How does a nanobody grip a surface where oily side chains sit right beside charged ones? It has to cover the greasy patches while leaving nearby polar groups with either water or a partner. That is the problem posed by this site on a DUF6879 family protein from an unclassified Streptomyces, whose sequence here may be a single domain.

Target: MAELVRSRRSSISRGVRMRRARIVSEPVSEYIKYEYDVTERHNVAAGEEVRWLPRRRAADLALPGADCWLIDQEIVIFNHIDGNGNWNPATGMEVRSDPATARMVDSAFESVGERAVPHTAYQPR

Starting nanobody: QVQLQESGGGLVQAGGSLRLSCAASGRTSSLQTTGWFRQAPGKEREFVAAILLRFGVGKYVDSVKGRFTISRDNSKNTVYLEMNSLKPEDTAVYYCGAGLRLRYLGRSEDDYDYWGQGTQVTVSS

All structures and binding effects below are computed by a model, not measured. Residues are numbered sequentially along each chain, without an antibody scheme, and mutations are always in the nanobody. The starting design, our first lead, meets the target through its CDR2 and CDR3 loops.

## Aspartate at 55

What does p.Phe55Asp do to CDR2, where the phenylalanine rests against target Trp69, Ile77 and Met93? The variant is expected to be a weaker binder, and the model cannot place it reliably. A small, charged side chain is probably a poor cover for this hydrophobic patch.

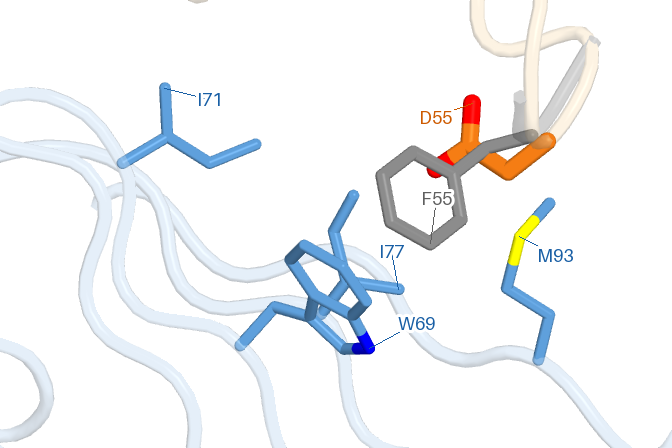
The p.Phe55Asp variant is overlaid on the earlier pose, with the old side chain gray, the new one orange, and target Trp69, Ile71, Ile77 and Met93 blue. These views use one predicted model apiece and draw its polar contacts as dashes; some don't hold up in repeat predictions, and the text doesn't count them.

## Asparagine at 104

In CDR3, Tyr104 leans on target Ile75, so how does p.Tyr104Asn fare? Predicted binding is weaker. No dependable pose emerges, but a short amide plausibly offers too little nonpolar surface to an isoleucine.

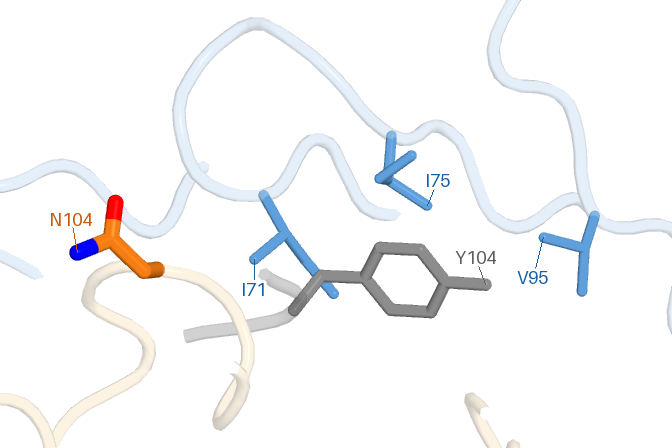
Here p.Tyr104Asn is overlaid on the earlier pose, near target Ile71, Ile75 and Val95.

## Leucine at 101

Arg101 of CDR3 touches target Val16. Does p.Arg101Leu suit that neighbor? The mutation is predicted to be harmful, and the placement becomes uncertain. Leucine beside valine sounds natural, yet this spot may need a polar group.

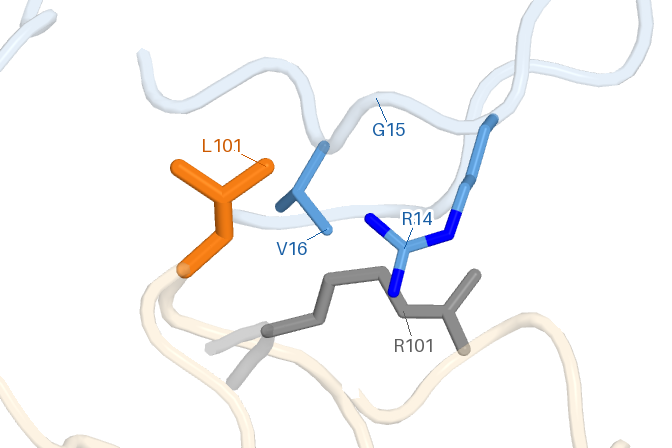
Target Arg14, Gly15 and Val16 appear with p.Arg101Leu.

## Aspartate at 104

What if p.Tyr104Asp puts a charge where the tyrosine meets target Ile75? The modelled interface deteriorates, with no trustworthy pose. As with asparagine, lost hydrophobic contact is a likely cost, and a carboxylate is also expensive to pull out of water.

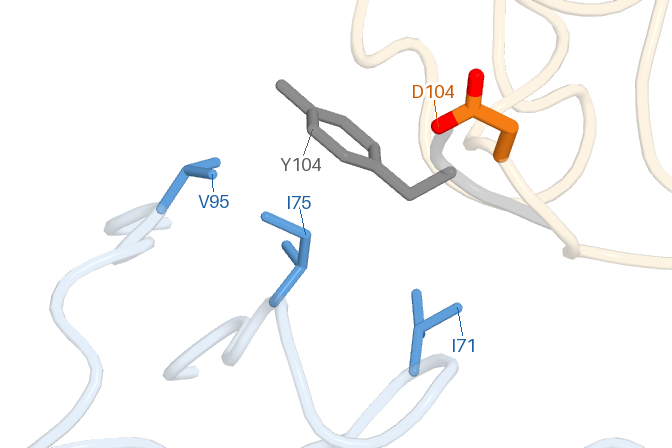
The p.Tyr104Asp variant is laid on the earlier pose beside target Ile71, Ile75 and Val95.

## Positions 55, 102 and 103

Phe55 covers its hydrophobic patch, Leu102 nestles against target Ser7, Trp69 and Ile71, and Arg103 sits near the like charge of target Arg9. What comes of p.Phe55Tyr + p.Leu102Asn + p.Arg103Ile? The set is expected to reduce affinity. The binder's position is unresolved; added polarity at two oily contacts could be responsible, but no mutation can be singled out.

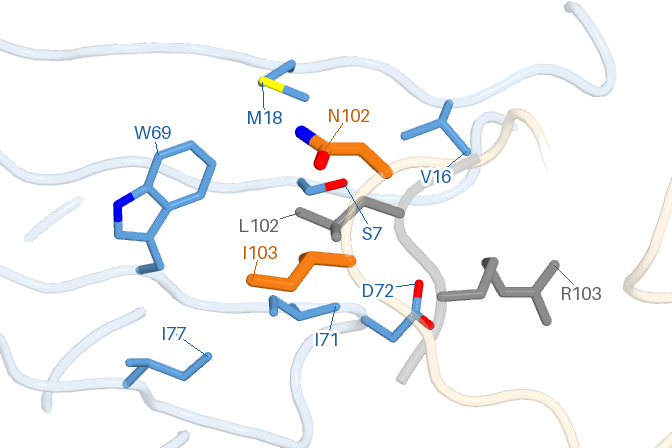
Overlaid on the earlier pose, p.Leu102Asn + p.Arg103Ile are shown with target residues including Ser7, Trp69, Ile71 and Asp72.

## Positions 54, 102 and 105

How about p.Arg54Lys + p.Leu102Ala + p.Leu105Ile? Arg54 lies against target Trp69, which Leu102 also touches, and Leu105 contacts target Glu74. Predicted binding is weaker, and the model settles on no firm arrangement. Alanine might leave a gap beside the tryptophan, though the three effects are inseparable.

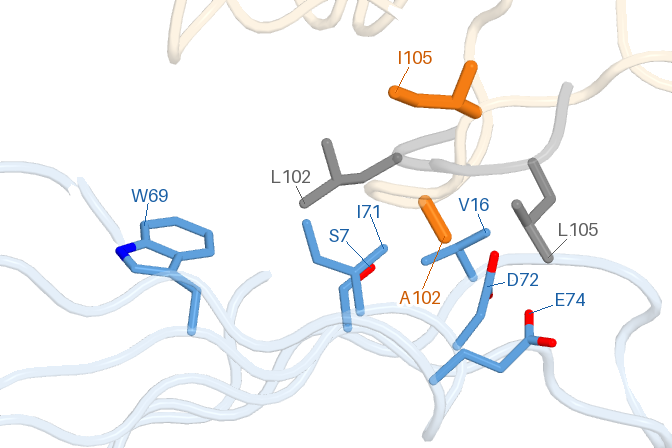
The earlier pose frames p.Leu102Ala + p.Leu105Ile, with target Ser7, Trp69, Ile71 and Glu74 among the residues drawn.

## Threonine at 103

What happens when p.Arg103Thr alone replaces the arginine near target Arg9? This design is expected to be a stronger binder and becomes the current lead. Thr103 hydrogen bonds to target Asp72, and the binder's Phe55 gains contact with target Ile71. Trading a likely repulsion for a hydrogen bond is a reasonable explanation.

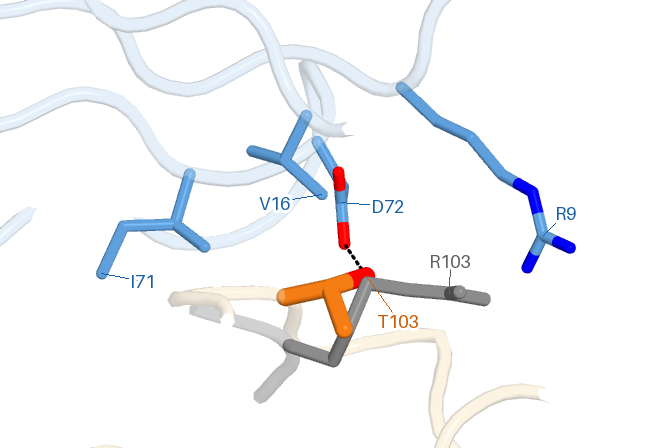
Target Arg9, Val16, Ile71 and Asp72 are drawn around p.Arg103Thr.

## Methionine at 105

In the current lead, Leu105 touches target Asp72 and forms a backbone hydrogen bond with it. Does p.Leu105Met matter? It is predicted to be harmless, with about the same result, and is not kept. Methionine loses the packing but retains the bond, which suggests the backbone matters more here.

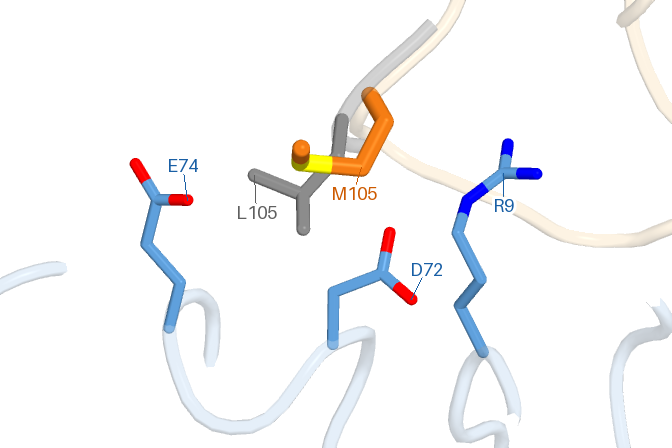
This view shows p.Leu105Met with target Arg9, Asp72 and Glu74.

## Asparagine at 101

Arg101 now lies along target Gly15 and Val16 and hydrogen bonds to the backbone of target Arg14, close to that residue's positive charge. What does p.Arg101Asn bring? The modelled interface improves, making this the current lead. Asn101 touches target Ala46 instead, while the binder's Leu102 loses target Ile71. Relief of repulsion may help, but leucine also removed the charge, in the starting design, so asparagine's small size or polarity probably counts too.

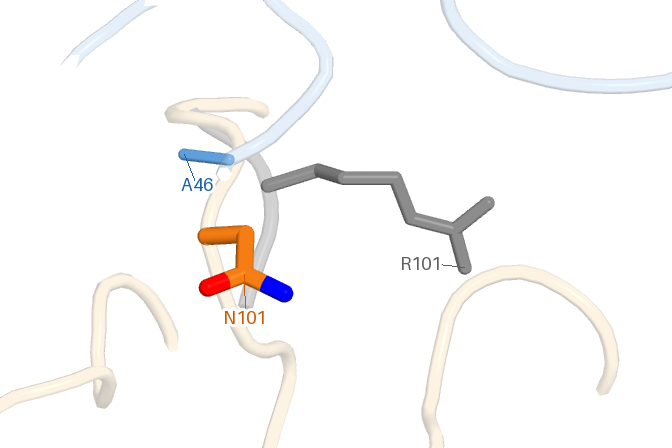
With the old binder laid onto the new pose, p.Arg101Asn is shown by target Ala46.

## Positions 55, 59 and 105

Phe55 still covers its patch, Lys59 of CDR2 forms a salt bridge with target Glu74, and Leu105 only grazes target Ile71 and Ile75. Where does p.Phe55Leu + p.Lys59Leu + p.Leu105Ile take us? Predicted binding is far weaker, with no reliable docking. An aromatic ring and a charge partner vanish together, and either loss could contribute.

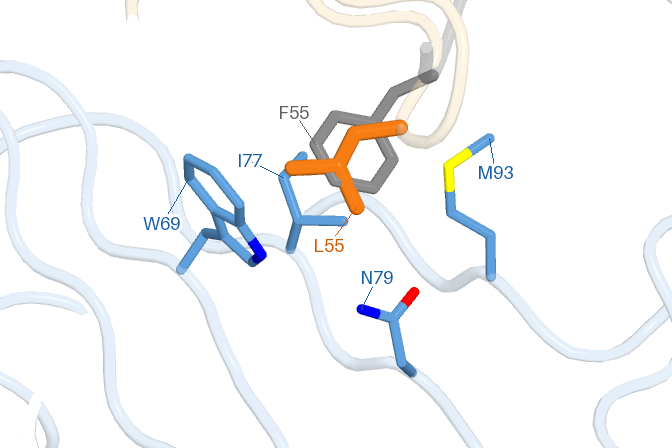
The p.Phe55Leu mutation appears with target Trp69, Ile77, Asn79 and Met93.

## Positions 29, 30 and 104

What is the effect of p.Ser29Phe + p.Ser30Ile + p.Tyr104Phe? The CDR1 serines have no consistent target contact, whereas Tyr104 now touches target Arg8, Val16 and Asp72 and hydrogen bonds to the last. The combination is predicted to be harmful. The new CDR1 residues find no steady partner either, and Phe104 meets target Ile75 and makes a backbone hydrogen bond with Asp72. The binder's Leu102 and Thr103 gain target Ile71 and Val16, respectively, so the contacts offer no clear explanation.

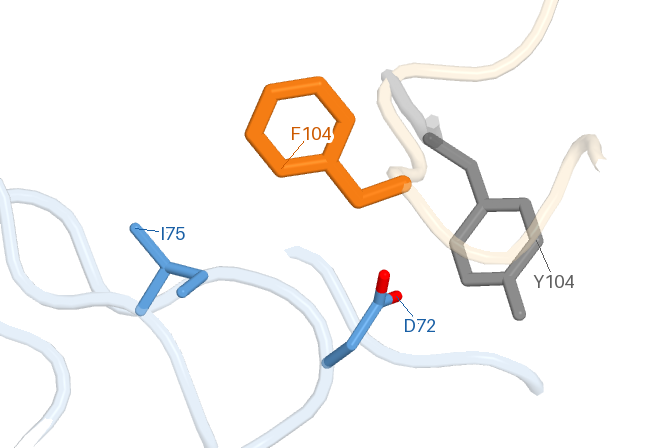
Target Asp72 and Ile75 accompany p.Tyr104Phe, with the old binder laid onto the new pose.

## Positions 33, 104 and 111

Thr33 in CDR1 has no lasting target contact, Tyr104 keeps the partners just described, and Asp111 in CDR3 forms a salt bridge with target Arg9. How does p.Thr33Asn + p.Tyr104Leu + p.Asp111Phe turn out? It is expected to enhance affinity greatly, and becomes the current lead.

The pose shifts. Phe111 lies against target Arg9, Gly15 and Val16, Leu104 makes a backbone hydrogen bond with target Asp72, and Asn33 remains unengaged. The binder's Asn101 now touches target Gly15 and hydrogen bonds to the Val16 backbone, while its Leu102 regains target Ile71. An aromatic ring can sit well against arginine and valine, perhaps outweighing an exposed salt bridge, but the credit belongs to the whole set.

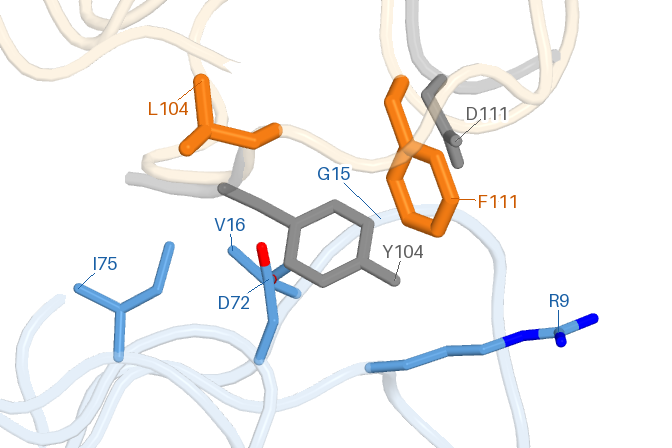
With the old binder laid onto the new pose, p.Tyr104Leu + p.Asp111Phe are shown among target Arg9, Gly15, Val16, Asp72 and Ile75.

## Phenylalanine at 104

Leu104 engages target Asp72 through a backbone hydrogen bond, so what does p.Leu104Phe change? The variant is expected to be a much weaker binder. That bond survives, but the binder's Asn101 loses its hold on target Gly15 and Val16, and its Glu109 loses a backbone hydrogen bond with target Arg14. The bulkier ring may unseat the rest of CDR3.

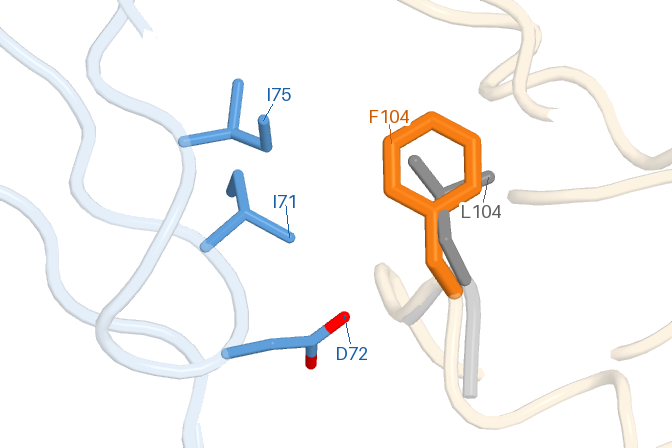
Target Ile71, Asp72 and Ile75 are shown with p.Leu104Phe.

## Positions 101, 103 and 104

Asn101 bonds to the target's Val16 backbone, Thr103 touches that valine, and both Thr103 and Leu104 bond to target Asp72. What follows from p.Asn101Thr + p.Thr103Tyr + p.Leu104Ile? The modelled interface deteriorates sharply. Thr101 touches target Val16, Tyr103 reaches Met18, Trp69 and Ile71, and Ile104 meets Val16 and Asp72, but the hydrogen bonds are gone. The binder's Leu102 also loses target Ile71, and its Glu109 loses target Arg14. New packing apparently cannot replace the polar network.

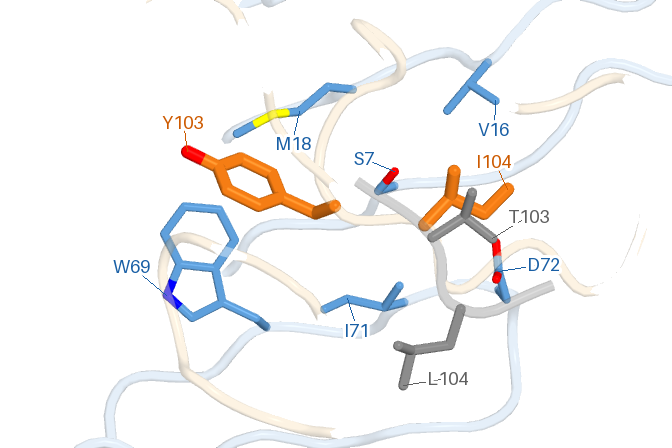
The old binder is laid onto the new pose to show p.Thr103Tyr + p.Leu104Ile with target residues including Val16, Met18, Trp69, Ile71 and Asp72.

## Leucine at 55

What does p.Phe55Leu do by itself against target Trp69, Ile77 and Met93? It is predicted to be very harmful, leaving the pose in doubt. Hydrophobicity alone seems insufficient: the patch probably favors phenylalanine's broad, flat ring.

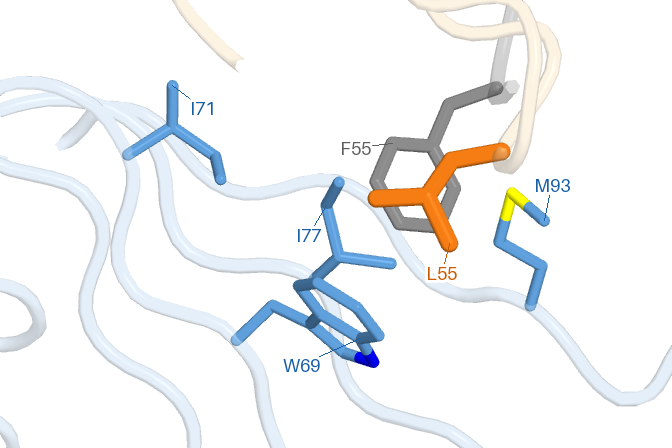
Here p.Phe55Leu is drawn with target Trp69, Ile71, Ile77 and Met93.

## Positions 55, 104 and 107

With Phe55 on that patch, Leu104 bonded to target Asp72 and Arg107 of CDR3 near the like-charged target Arg9, what does p.Phe55Ala + p.Leu104Gln + p.Arg107Lys yield? Predicted binding is far weaker, and no credible placement appears. Losing the ring fits the other results at 55, although glutamine and lysine may share the blame.

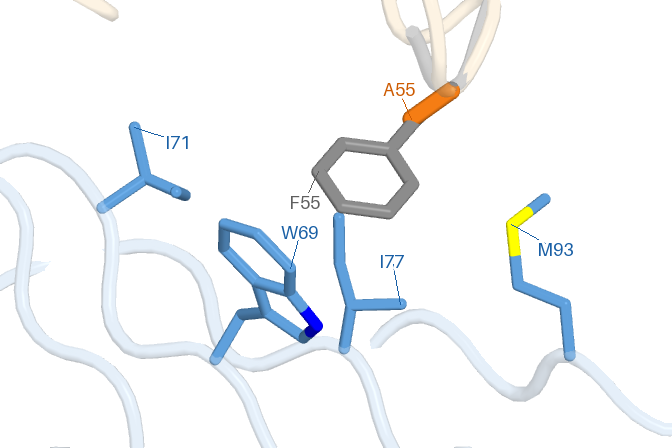
The p.Phe55Ala mutation is overlaid on the earlier pose near target Trp69, Ile71, Ile77 and Met93.

## What this target wants

The best design carries p.Thr33Asn + p.Arg101Asn + p.Thr103's precursor change, p.Arg103Thr + p.Tyr104Leu + p.Asp111Phe. It is expected to be a much stronger binder than the start, and its interface is predicted with confidence.

Final nanobody: QVQLQESGGGLVQAGGSLRLSCAASGRTSSLQNTGWFRQAPGKEREFVAAILLRFGVGKYVDSVKGRFTISRDNSKNTVYLEMNSLKPEDTAVYYCGAGLNLTLLGRSEDFYDYWGQGTQVTVSS

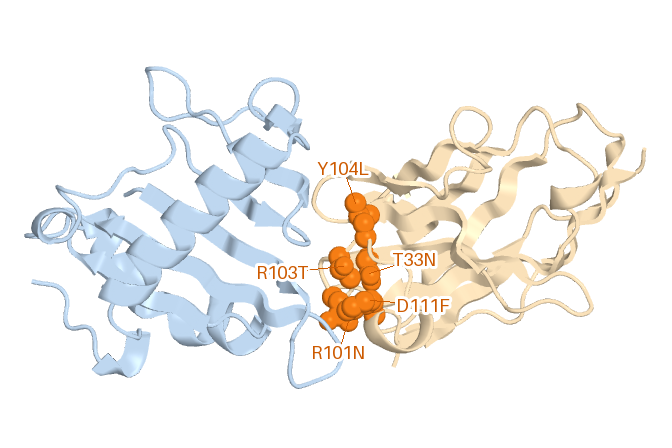
The final complex shows the target in pale blue and the binder in pale orange, with side chains that differ from the start as orange spheres.

The predictions favor a hydrophobic anchor flanked by hydrogen bonds. The binder's Phe55 covers target Trp69, Ile77 and Met93, with its Leu102 against Ser7, Trp69 and Ile71. Binder Leu52, Arg54 and Val57 fill out that patch, and Lys59 pairs with target Glu74, though none of those four, nor Leu102, is tested alone.

In CDR3, the predictions favor small, neutral, polar side chains at 101 and 103: asparagine for the target's Val16 backbone and threonine for its Asp72. Leucine is preferred to phenylalanine at 104, while 105 tolerates methionine. Phe111 covers target Arg9, Gly15 and Val16, although its own contribution is never isolated.

The modelled results argue against giving up the ring at 55, placing aspartate or asparagine at 104, keeping arginines at 101 and 103 near the target's own, or trading CDR3's hydrogen bonds for extra bulk.